Nanobody changes against a phosphate ABC transporter substrate-binding protein

The target is a phosphate ABC transporter substrate-binding protein from Gammaproteobacteria, and the sequence shown may be one domain of it: MRKILCTILFLSFSTSTLAEISVIVHKGNTNSFNKNVISNIFLGKIKTFPDGSVAIPIKQEDESINTRFSVEALKKSPSQLKAYWAKLLFTGKGIPPKAVANDIEVLELVNSNPNIIGYIDSNKVTDSVKVIATY
The binder is a nanobody of 121 residues, and this was the first reference: QVQLQESGGGLEQPGGSLRLSCATSGVTSDIDIIGWYRQAPGKQRELVATFESYGTTIYADFVEGRFTISRDNAKNTVYLQMNGLRPEDTAVYYCHASLLDLRTVTLSEYWGQGTQVTVSS

Backbone model:
Amino acid sequence: MRKILCTILFLSFSTSTLAEISVIVHKGNTNSFNKNVISNIFLGKIKTFPDGSVAIPIKQEDESINTRFSVEALKKSPSQLKAYWAKLLFTGKGIPPKAVANDIEVLELVNSNPNIIGYIDSNKVTDSVKVIATY
Amino acid sequence: QVQLQESGGGLEQPGGSLRLSCATSGVTSDIDIIGWYRQAPGKQRELVATFESYGTTIYADFVEGRFTISRDNAKNTVYLQMNGLRPEDTAVYYCHASLLDLRTVTLSEYWGQGTQVTVSS
Repeated sequence: MRKILCTILFLSFSTSTLAEISVIVHKGNTNSFNKNVISNIFLGKIKTFPDGSVAIPIKQEDESINTRFSVEALKKSPSQLKAYWAKLLFTGKGIPPKAVANDIEVLELVNSNPNIIGYIDSNKVTDSVKVIATY
Repeated sequence: QVQLQESGGGLEQPGGSLRLSCATSGVTSDIDIIGWYRQAPGKQRELVATFESYGTTIYADFVEGRFTISRDNAKNTVYLQMNGLRPEDTAVYYCHASLLDLRTVTLSEYWGQGTQVTVSS
């Protein structure tokens, strides 16, 4: 009697993908964006879109997505971002983005206001907004 | 009309404590940025501590853990607990708030009248 040695080496594929973050603007926004322009808007270094219209960056109350955006898009740890804004507030050179509750509120504000730029989980993007970058 | 009213200033000894209060009124939307600045004679106004974005706090480096900002939303009041006071903390302390109306894209800034803090040398 021969014993059948069937060792199944492939137990499971664990897909550990981090959720992508989409930067979104109003569908009517026809500006060309690169990642440096996006970063400069969110860091308050520039106050306008390329066409000269006012750019208003918003962030979320959820620190998980904020941290991911800070690291991936702004190239700053949470502590570095906090120090950056402390310096700008100290010198009167800027204020941080206003926080809004969640992805749904970001979508509603961006869809209704051509001046707003925000970021959400890419899985939550709808046809109501324009995606200008992913991270 | 948004109004900010400071109180709690006074004269203290080095190492002493004071608690500043900023009562807010006339607010029709949430204030996300509210906190404290100070101005010593002949110097520029400078940040001390502020709430930025709900629940997040920023402190100036010179605070060195001696001051704590807090808020009581039921009383519409923001506090600055000042411990380990030093002569260089002598200044007028101002409450400051920023409101951004996302519908109208309007930024409004408000300042209180200030409260004097004096730490003897």

Proteins of this family capture phosphate outside the inner membrane and hand it to the transporter. Both chains are numbered sequentially as shown, so the nanobody numbers do not follow an antibody scheme. Every verdict on binding below derives from a score computed on a predicted interface; the structures are models too, and nothing here was measured.

The site on the target joins a helical surface to a set of loops. The helical part offers Lys82, Trp85, Ala86, Leu89, Phe90 and Leu109, which are mostly hydrophobic. The loops include Ile56, Ile58, Lys59 and Glu61, the stretch from Ile95 to Ala101, and Asn113, Asn115 and Ile116. In the starting model, CDR1 of the binder met the target's Ile95 and Lys98, with Asp32 forming a salt bridge to that lysine. CDR2 reached Lys59, Lys82, Trp85, Ala86 and Pro96. CDR3 lay along Ile56, Ile58, Ile95, Lys98, Leu109, Asn113, Asn115 and Ile116, and the framework residues Tyr37, Glu46 and Leu47 covered Leu89 and Phe90.

The first mutant carried p.Leu102Phe, in CDR3. Its predicted affinity was far lower than that of the reference, which stayed as it was. Leu102 of the binder had nestled among the target's Ile58, Lys98, Leu109 and Ile116, with its backbone hydrogen-bonded to Asn113. With Phe102 the model no longer settled on a reliable arrangement, so its contacts cannot be read. The larger aromatic ring may have fitted poorly in a space that suited leucine.

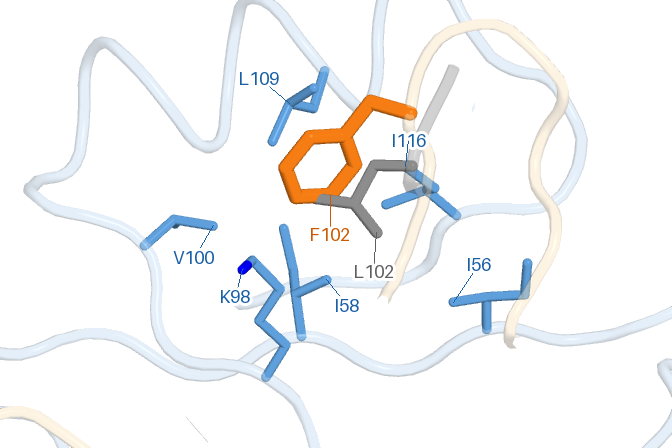
Close-up of p.Leu102Phe, with the old side chain in gray, the new one in orange and target residues including Ile58, Lys98, Leu109 and Ile116 in blue. Here and below, any dashes link polar atoms that lie close in one sampled model; a bond that most other predictions lack is treated as absent in the text.

The next mutant had p.Leu107Gln, also in CDR3. It was predicted to bind better, and Gln107 was carried into the reference. Leu107 had lain against the target's Ile95, whereas Gln107 only grazed it. Elsewhere, the binder's Ala60 came into contact with Phe90 of the target. Swapping a hydrophobic side chain for a polar one cost contact here, so the local picture does not explain the gain.

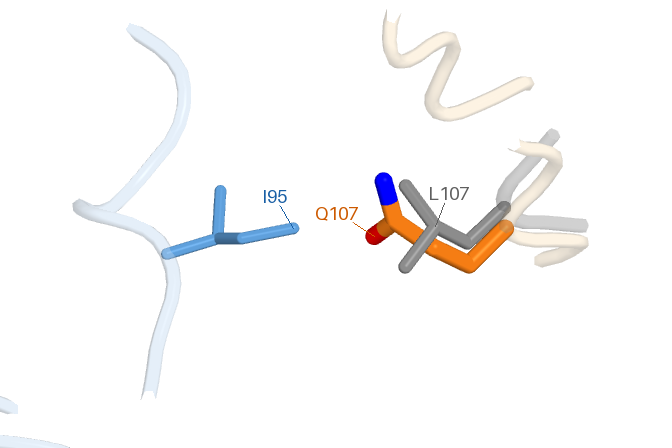
Close-up of p.Leu107Gln beside Ile95 of the target.

At position 52 in CDR2, the change was p.Glu52Tyr. Predicted affinity was about level with the reference, which did not change. Glu52 had paired its negative charge with the target's Lys59 and touched Pro96. Tyr52 gave up the salt bridge but lay against Trp85, Leu89 and Pro96. The binder's Tyr37 lost its hydrogen bond to the backbone of Leu89, and Val105 lost Asn115. Aromatic contact probably made up for the missing charge pair.

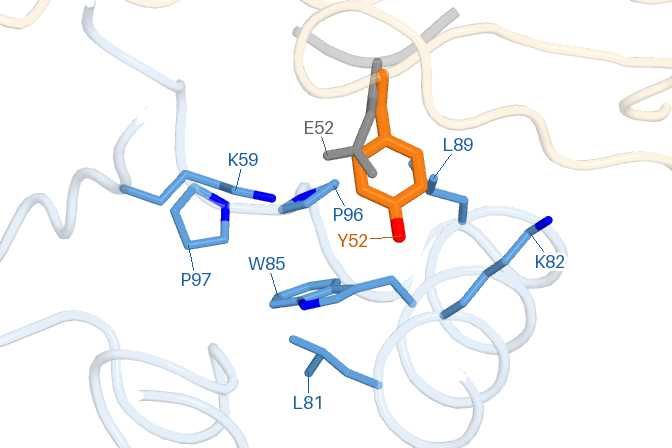
Close-up of p.Glu52Tyr, with Lys59, Trp85, Leu89 and Pro96 among the target residues drawn.

Then p.Leu102Phe was tested in the reference that now held Gln107. This time the predicted binding was essentially unchanged, and the reference kept Leu102. Phe102 kept the target contacts of leucine, at Ile58, Lys98, Leu109 and Ile116, and added Val100. The binder's Tyr54 gained contact with Ala101, including a hydrogen bond to its backbone, while the backbone of Leu100 lost its bond to Lys98. Phenylalanine could evidently be modelled in this hydrophobic spot, but its extra size brought no predicted benefit.

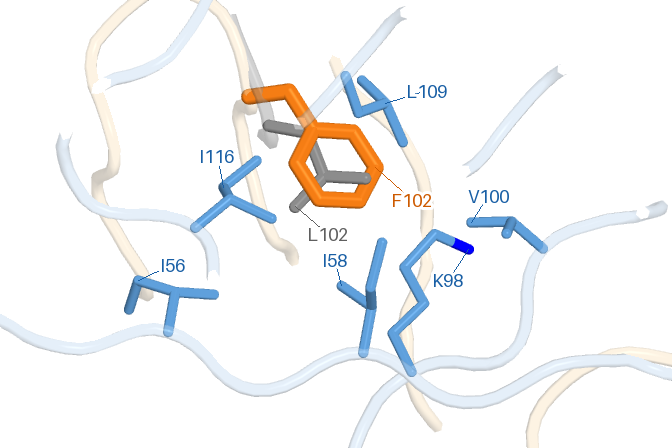
Close-up of p.Leu102Phe in the Gln107 background, with Ile58, Lys98, Val100, Leu109 and Ile116 among the target residues drawn.

Another mutant combined p.Glu52Thr in CDR2 with p.Ser98Phe in CDR3. The pair was predicted to leave the stability of the complex about the same, and neither change was kept. Thr52 lost the salt bridge to the target's Lys59 and the contact with Pro96, and had only a marginal contact with Leu89. Phe98, replacing a serine that hardly met the target, lay against Ile95. The backbone bond from the binder's Thr57 to Lys82 disappeared. A gain from Phe98 may have hidden a cost from Thr52, but the two were not tested apart.

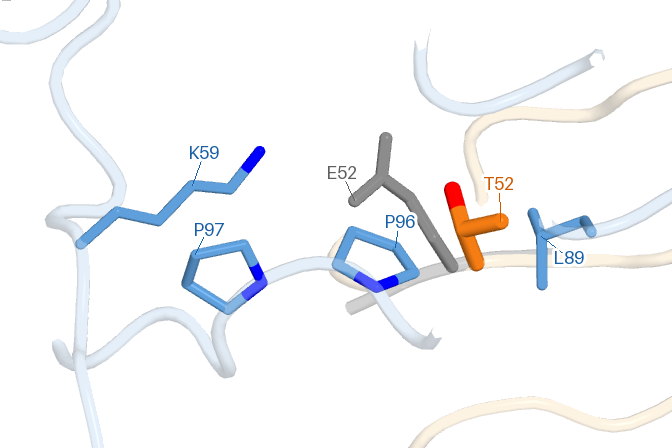
Close-up of p.Glu52Thr, with Lys59, Leu89, Pro96 and Pro97 of the target drawn.

In CDR2, p.Tyr54Arg came next. Predicted affinity neither rose nor fell appreciably, and Tyr54 remained in the reference. Tyr54 had touched Glu61 and Ala99 of the target and hydrogen-bonded to the backbone of Ala99. Arg54 exchanged these for a salt bridge with Glu61, a natural match of opposite charges. Several CDR1 contacts were lost, from Asp32 to Lys98 and from Ile33 to Ile95, which may have offset the new pair.

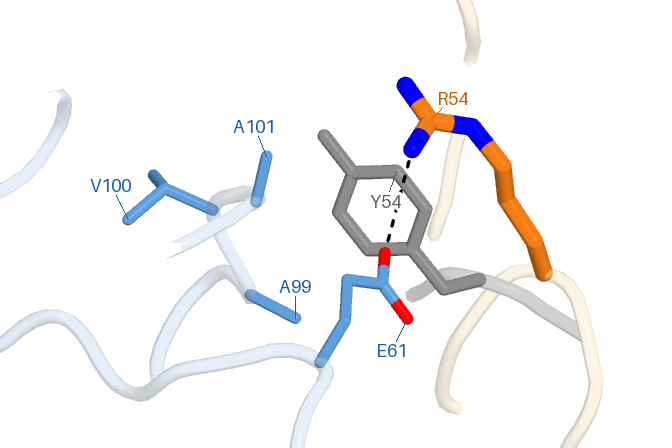
Close-up of p.Tyr54Arg, with Glu61, Ala99, Val100 and Ala101 of the target drawn.

Two changes were then made together, p.Asp30Ser in CDR1 and p.Tyr54Phe in CDR2. The double mutant was predicted to bind about as well as the reference, which was left alone. Residue 30 had little contact with the target's Lys98 either way. Phe54 cannot make tyrosine's side-chain hydrogen bond to the backbone of Ala99, but it kept Glu61 and Ala99 and added Val100. That wider hydrophobic contact may have covered the loss, though the pairing leaves the share of each change open.

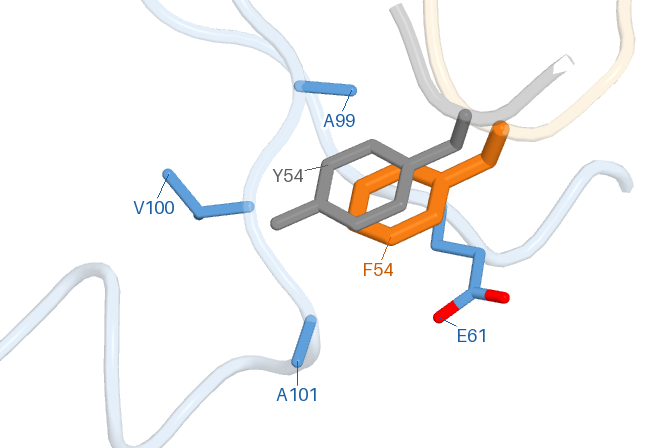
Close-up of p.Tyr54Phe, with Glu61, Ala99, Val100 and Ala101 of the target drawn.

The neighbouring CDR2 position was altered by p.Ser53Pro. This mutant was predicted to bind worse, so Ser53 stayed. Ser53 had rested against the target's Ala99, and Pro53 made no lasting contact. The disturbance spread: the binder's Glu52 lost both its salt bridge to Lys59 and its contact with Pro96, and Tyr37 lost its bond to the backbone of Leu89. A bulkier, nonpolar residue seems ill suited to this place.

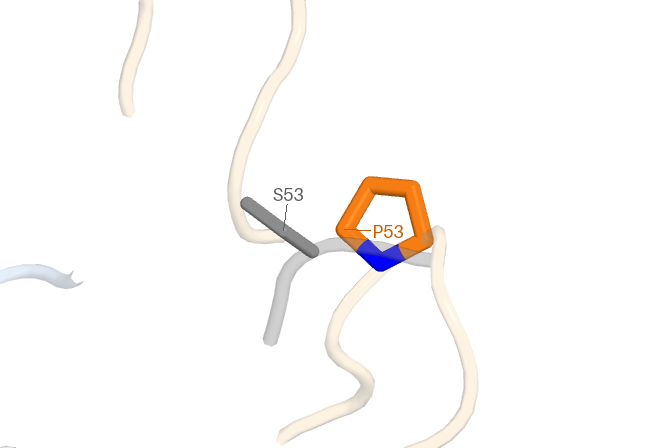
Close-up of p.Ser53Pro, with the old binder laid onto the new pose and no target residue near enough to be drawn.

In CDR3, p.Leu100Phe followed. Predicted binding was weaker, and Leu100 was retained. Leu100 had touched the target's Lys98 and bonded to it through the backbone. Phe100 kept the contact with Lys98 and added Ile56, but the backbone bond was gone, as was the contact between the binder's Val105 and Asn115. Earlier mutants had lost one or other of these without falling behind, so the contacts do not settle the cause; the greater bulk of phenylalanine is one possibility.

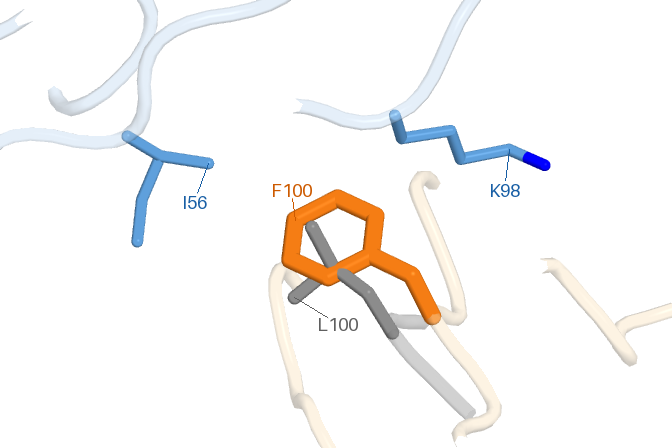
Close-up of p.Leu100Phe, with Ile56 and Lys98 of the target drawn.

Position 53 in CDR2 was changed once more, by p.Ser53Val. The change was predicted to destabilize the complex, and the reference kept its serine. Val53 made no lasting contact, where Ser53 had met Ala99 of the target. As with proline, the binder's Glu52 lost Lys59 and Pro96, and Tyr37 lost the backbone of Leu89; a new contact between Tyr54 and Lys59 did not make up for this. Valine is also larger and less polar than serine, which fits the same inference.

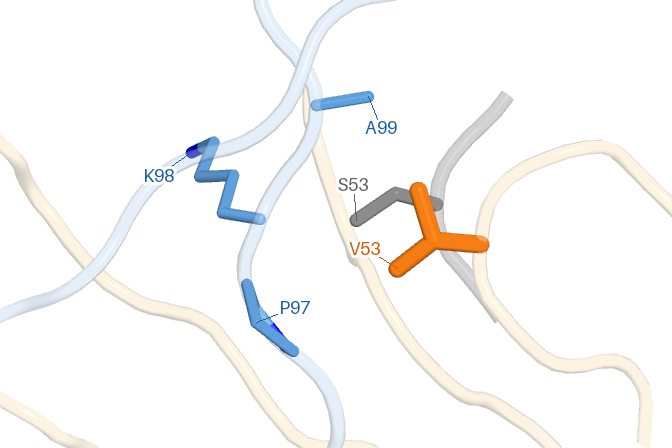
Close-up of p.Ser53Val, with Pro97, Lys98 and Ala99 of the target drawn.

In CDR1, p.Ile33Leu was introduced. Its predicted affinity was far higher, and Leu33 joined Gln107 in the reference. Ile33 had touched the target's Ile95 and Pro96; Leu33 kept only Ile95. The binder's Tyr54 gained Ala101, with a hydrogen bond to its backbone, and Ile58 gained Leu89. Against that, Tyr37, Glu52 and Val105 each lost a contact. Leucine and isoleucine are equally hydrophobic in broad terms and have the same number of atoms, so the contacts do not account for so large a gain.

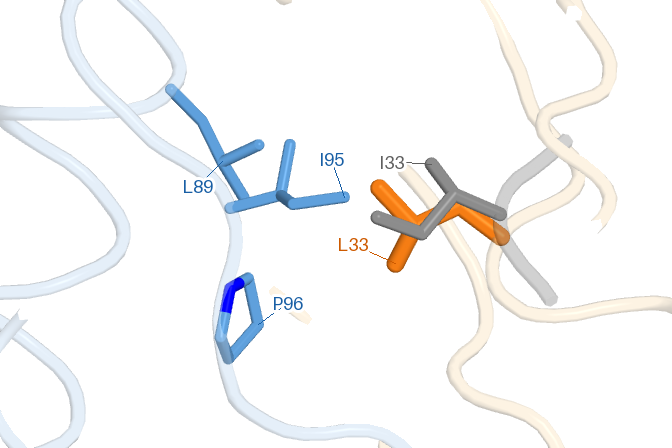
Close-up of p.Ile33Leu, with Leu89, Ile95 and Pro96 of the target drawn.

The change p.Ile58Thr came next, in CDR2. Predicted affinity fell, and Ile58 was kept. Both residues touched Ala86 and Leu89 on the target's helical surface. The binder's Glu46 and Phe62, however, lost their contacts with Phe90, while Glu52 regained Pro96. Threonine is smaller and more polar than isoleucine, and so probably a poorer partner for this hydrophobic patch.

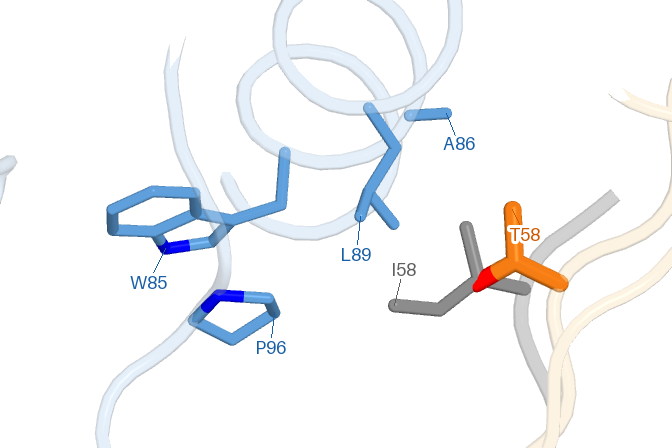
Close-up of p.Ile58Thr, with Trp85, Ala86, Leu89 and Pro96 of the target drawn.

Serine 53 was next replaced by glycine, p.Ser53Gly. The mutant was predicted to bind far worse, and the reference was unaltered. In this reference the Ser53 side chain hydrogen-bonded to the backbone of the target's Ala99. Glycine has no side chain to do so, and the binder's Tyr54 also lost Ala99, Val100 and its bond to the backbone of Ala101. The missing polar group is a likely part of the cause.

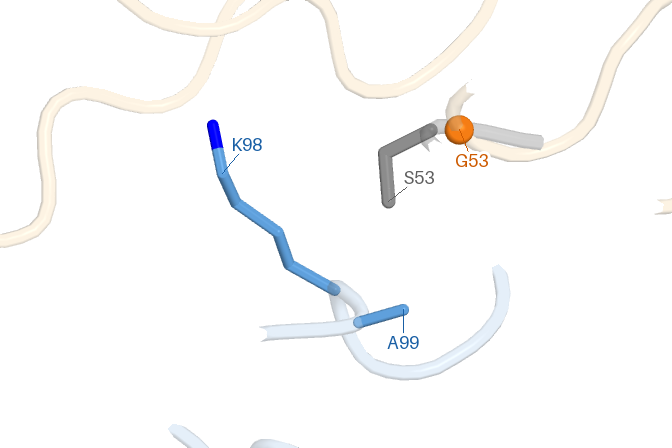
Close-up of p.Ser53Gly, with Lys98 and Ala99 of the target drawn.

In CDR1, p.Asp32Ile was tried. It was predicted to weaken binding, and Asp32 stayed. Asp32 had lain against the target's Lys98; Ile32 did too, and added Ile95. The backbone bonds to Lys98 from the binder's Asp30 and Leu100 were lost, as was the contact from Phe62 to Phe90. A hydrophobic side chain is probably a poor substitute for a polar one beside a charged lysine.

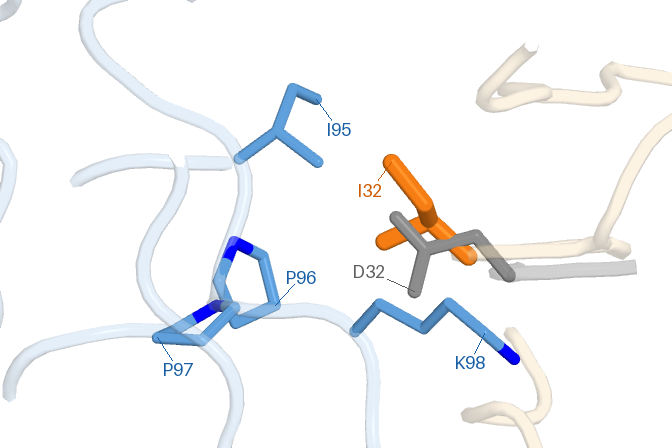
Close-up of p.Asp32Ile, with Ile95, Pro96, Pro97 and Lys98 of the target drawn.

The next mutant paired p.Ile58Phe in CDR2 with p.Val105Ile in CDR3. Together they were predicted to stabilize the complex, and both entered the reference. Ile58 had touched Ala86 and Leu89 of the target; Phe58 reached Lys82, Trp85 and Phe90 as well. Ile105 kept Val105's contact with Ile56 and added Asn113, Asn115 and Ile116. Side-chain hydrogen bonds from Ser53 to Ala99 and from Tyr54 to Ala101 were lost. Larger hydrophobic side chains covering more of the target would fit the gain, but its division between the two is unknown.

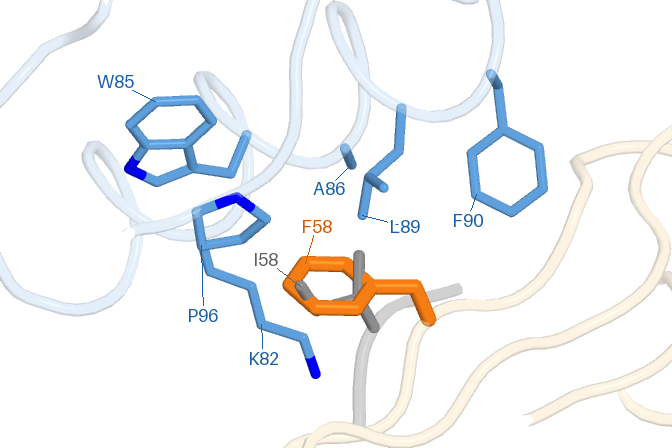
Close-up of p.Ile58Phe, with Lys82, Trp85, Ala86, Leu89 and Phe90 among the target residues drawn.

Position 32 in CDR1 was then changed by p.Asp32Asn. Predicted binding was neither clearly stronger nor weaker, and the reference held Asp32. Asn32 still touched the target's Lys98 and its side chain hydrogen-bonded to the backbone of Pro96. The backbone bonds from the binder's Asp30 and Leu100 to Lys98 were lost. Asparagine lacks the negative charge but remains polar, which may be enough here.

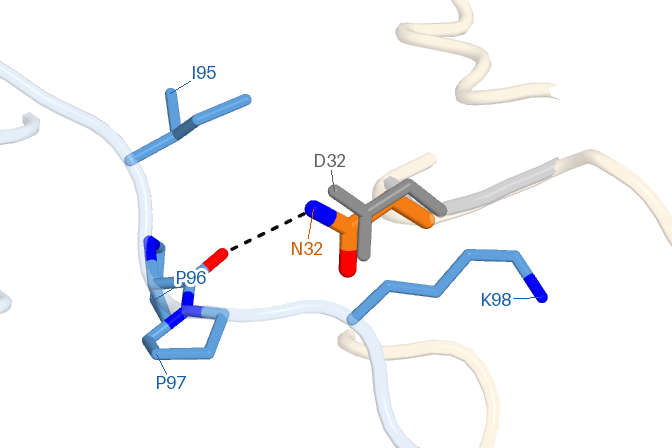
Close-up of p.Asp32Asn, with Ile95, Pro96, Pro97 and Lys98 of the target drawn.

In CDR2, p.Thr56Ile gave a mutant with predicted affinity close to that of the reference, which was not changed. Threonine and isoleucine both lay against the target's Lys82. Around them contacts were traded: the binder's Leu33 gained Leu89 and Ser53 gained Lys98, while Asp32 lost Lys98 and Tyr54 lost Val100. The long lysine side chain can probably accept either neighbour.

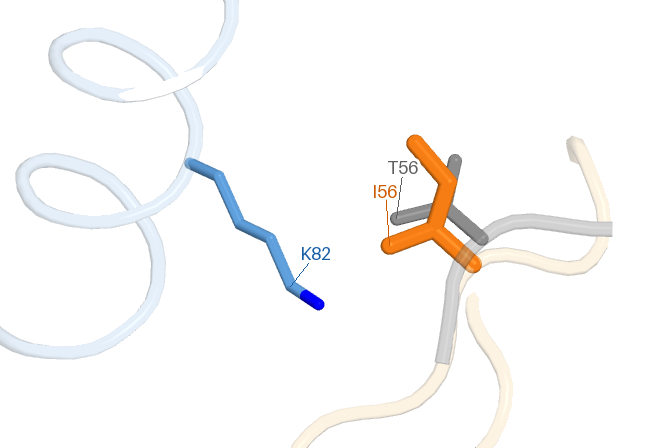
Close-up of p.Thr56Ile beside Lys82 of the target.

The double mutant p.Asp30Ala with p.Asp32Gln altered CDR1 at two places. It was predicted to bind about equally well, and neither change was adopted. Ala30 lost the backbone bond to the target's Lys98 and hardly met that residue. Gln32 touched Ile95 and Lys98, and its side chain hydrogen-bonded to the backbone of Pro96. The binder's Ile31 gained a backbone bond to Lys98 as Leu100 lost one. Polar contact by Gln32 may have balanced the losses, but the effects cannot be separated.

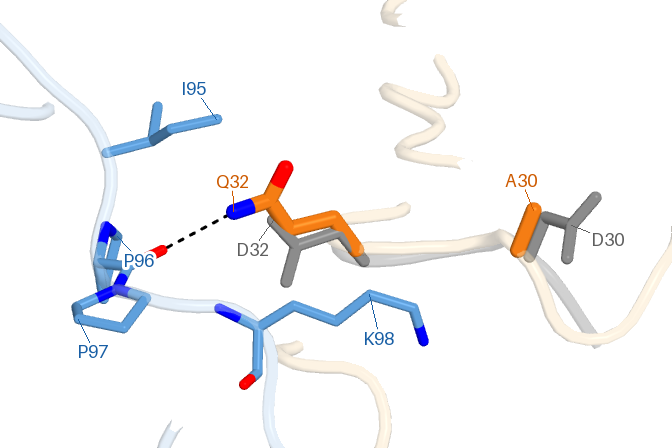
Close-up of p.Asp30Ala and p.Asp32Gln, with Ile95, Pro96, Pro97 and Lys98 of the target drawn.

The best design overall was therefore the reference with p.Ile33Leu, p.Ile58Phe, p.Val105Ile and p.Leu107Gln, whose predicted affinity was far higher than that of the starting nanobody: QVQLQESGGGLEQPGGSLRLSCATSGVTSDIDLIGWYRQAPGKQRELVATFESYGTTFYADFVEGRFTISRDNAKNTVYLQMNGLRPEDTAVYYCHASLLDLRTITQSEYWGQGTQVTVSS

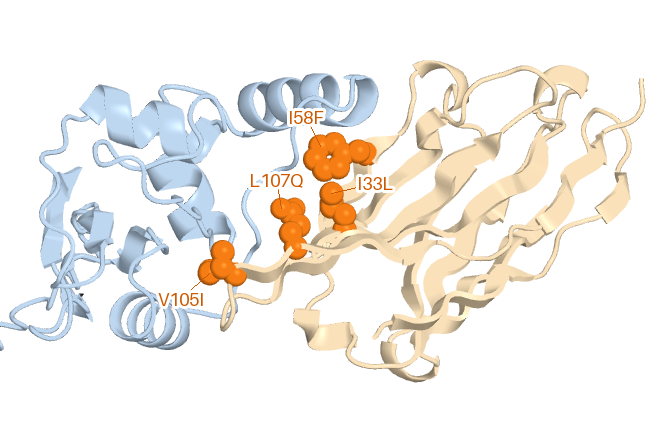
The whole final complex, with the target in pale blue, the binder in pale orange and the side chains that differ from the start as orange spheres.

What the predictions favored on this target was a hydrophobic core with polar residues around it. At binder position 58, facing Trp85, Ala86, Leu89 and Phe90, they favored a hydrophobic side chain: threonine was worse than isoleucine, and phenylalanine was part of an improved pair. Isoleucine at 105, near Ile56 and Ile116, shared that improvement, so its own worth is unproven. Leucine was favored at 33 over isoleucine, at 100 over phenylalanine, and was the safer choice at 102, where phenylalanine was far worse in one background and level in another.

Serine at 53, close to Ala99, was the least replaceable residue tested: proline, valine and glycine all lowered predicted affinity, so both added bulk and a bare backbone are best avoided. Position 32, beside Lys98, called for a polar side chain. Aspartate and asparagine were level, glutamine was level alongside a second change, and isoleucine was worse. At 107 glutamine was preferred to leucine, for reasons the contacts do not show.

Other positions were more forgiving. At 52, glutamate can pair with Lys59, but tyrosine did as well through aromatic contact. At 54, tyrosine and arginine were level, and at 56 so were threonine and isoleucine. Extra contacts alone were a poor guide, since several mutants gained them without any predicted benefit.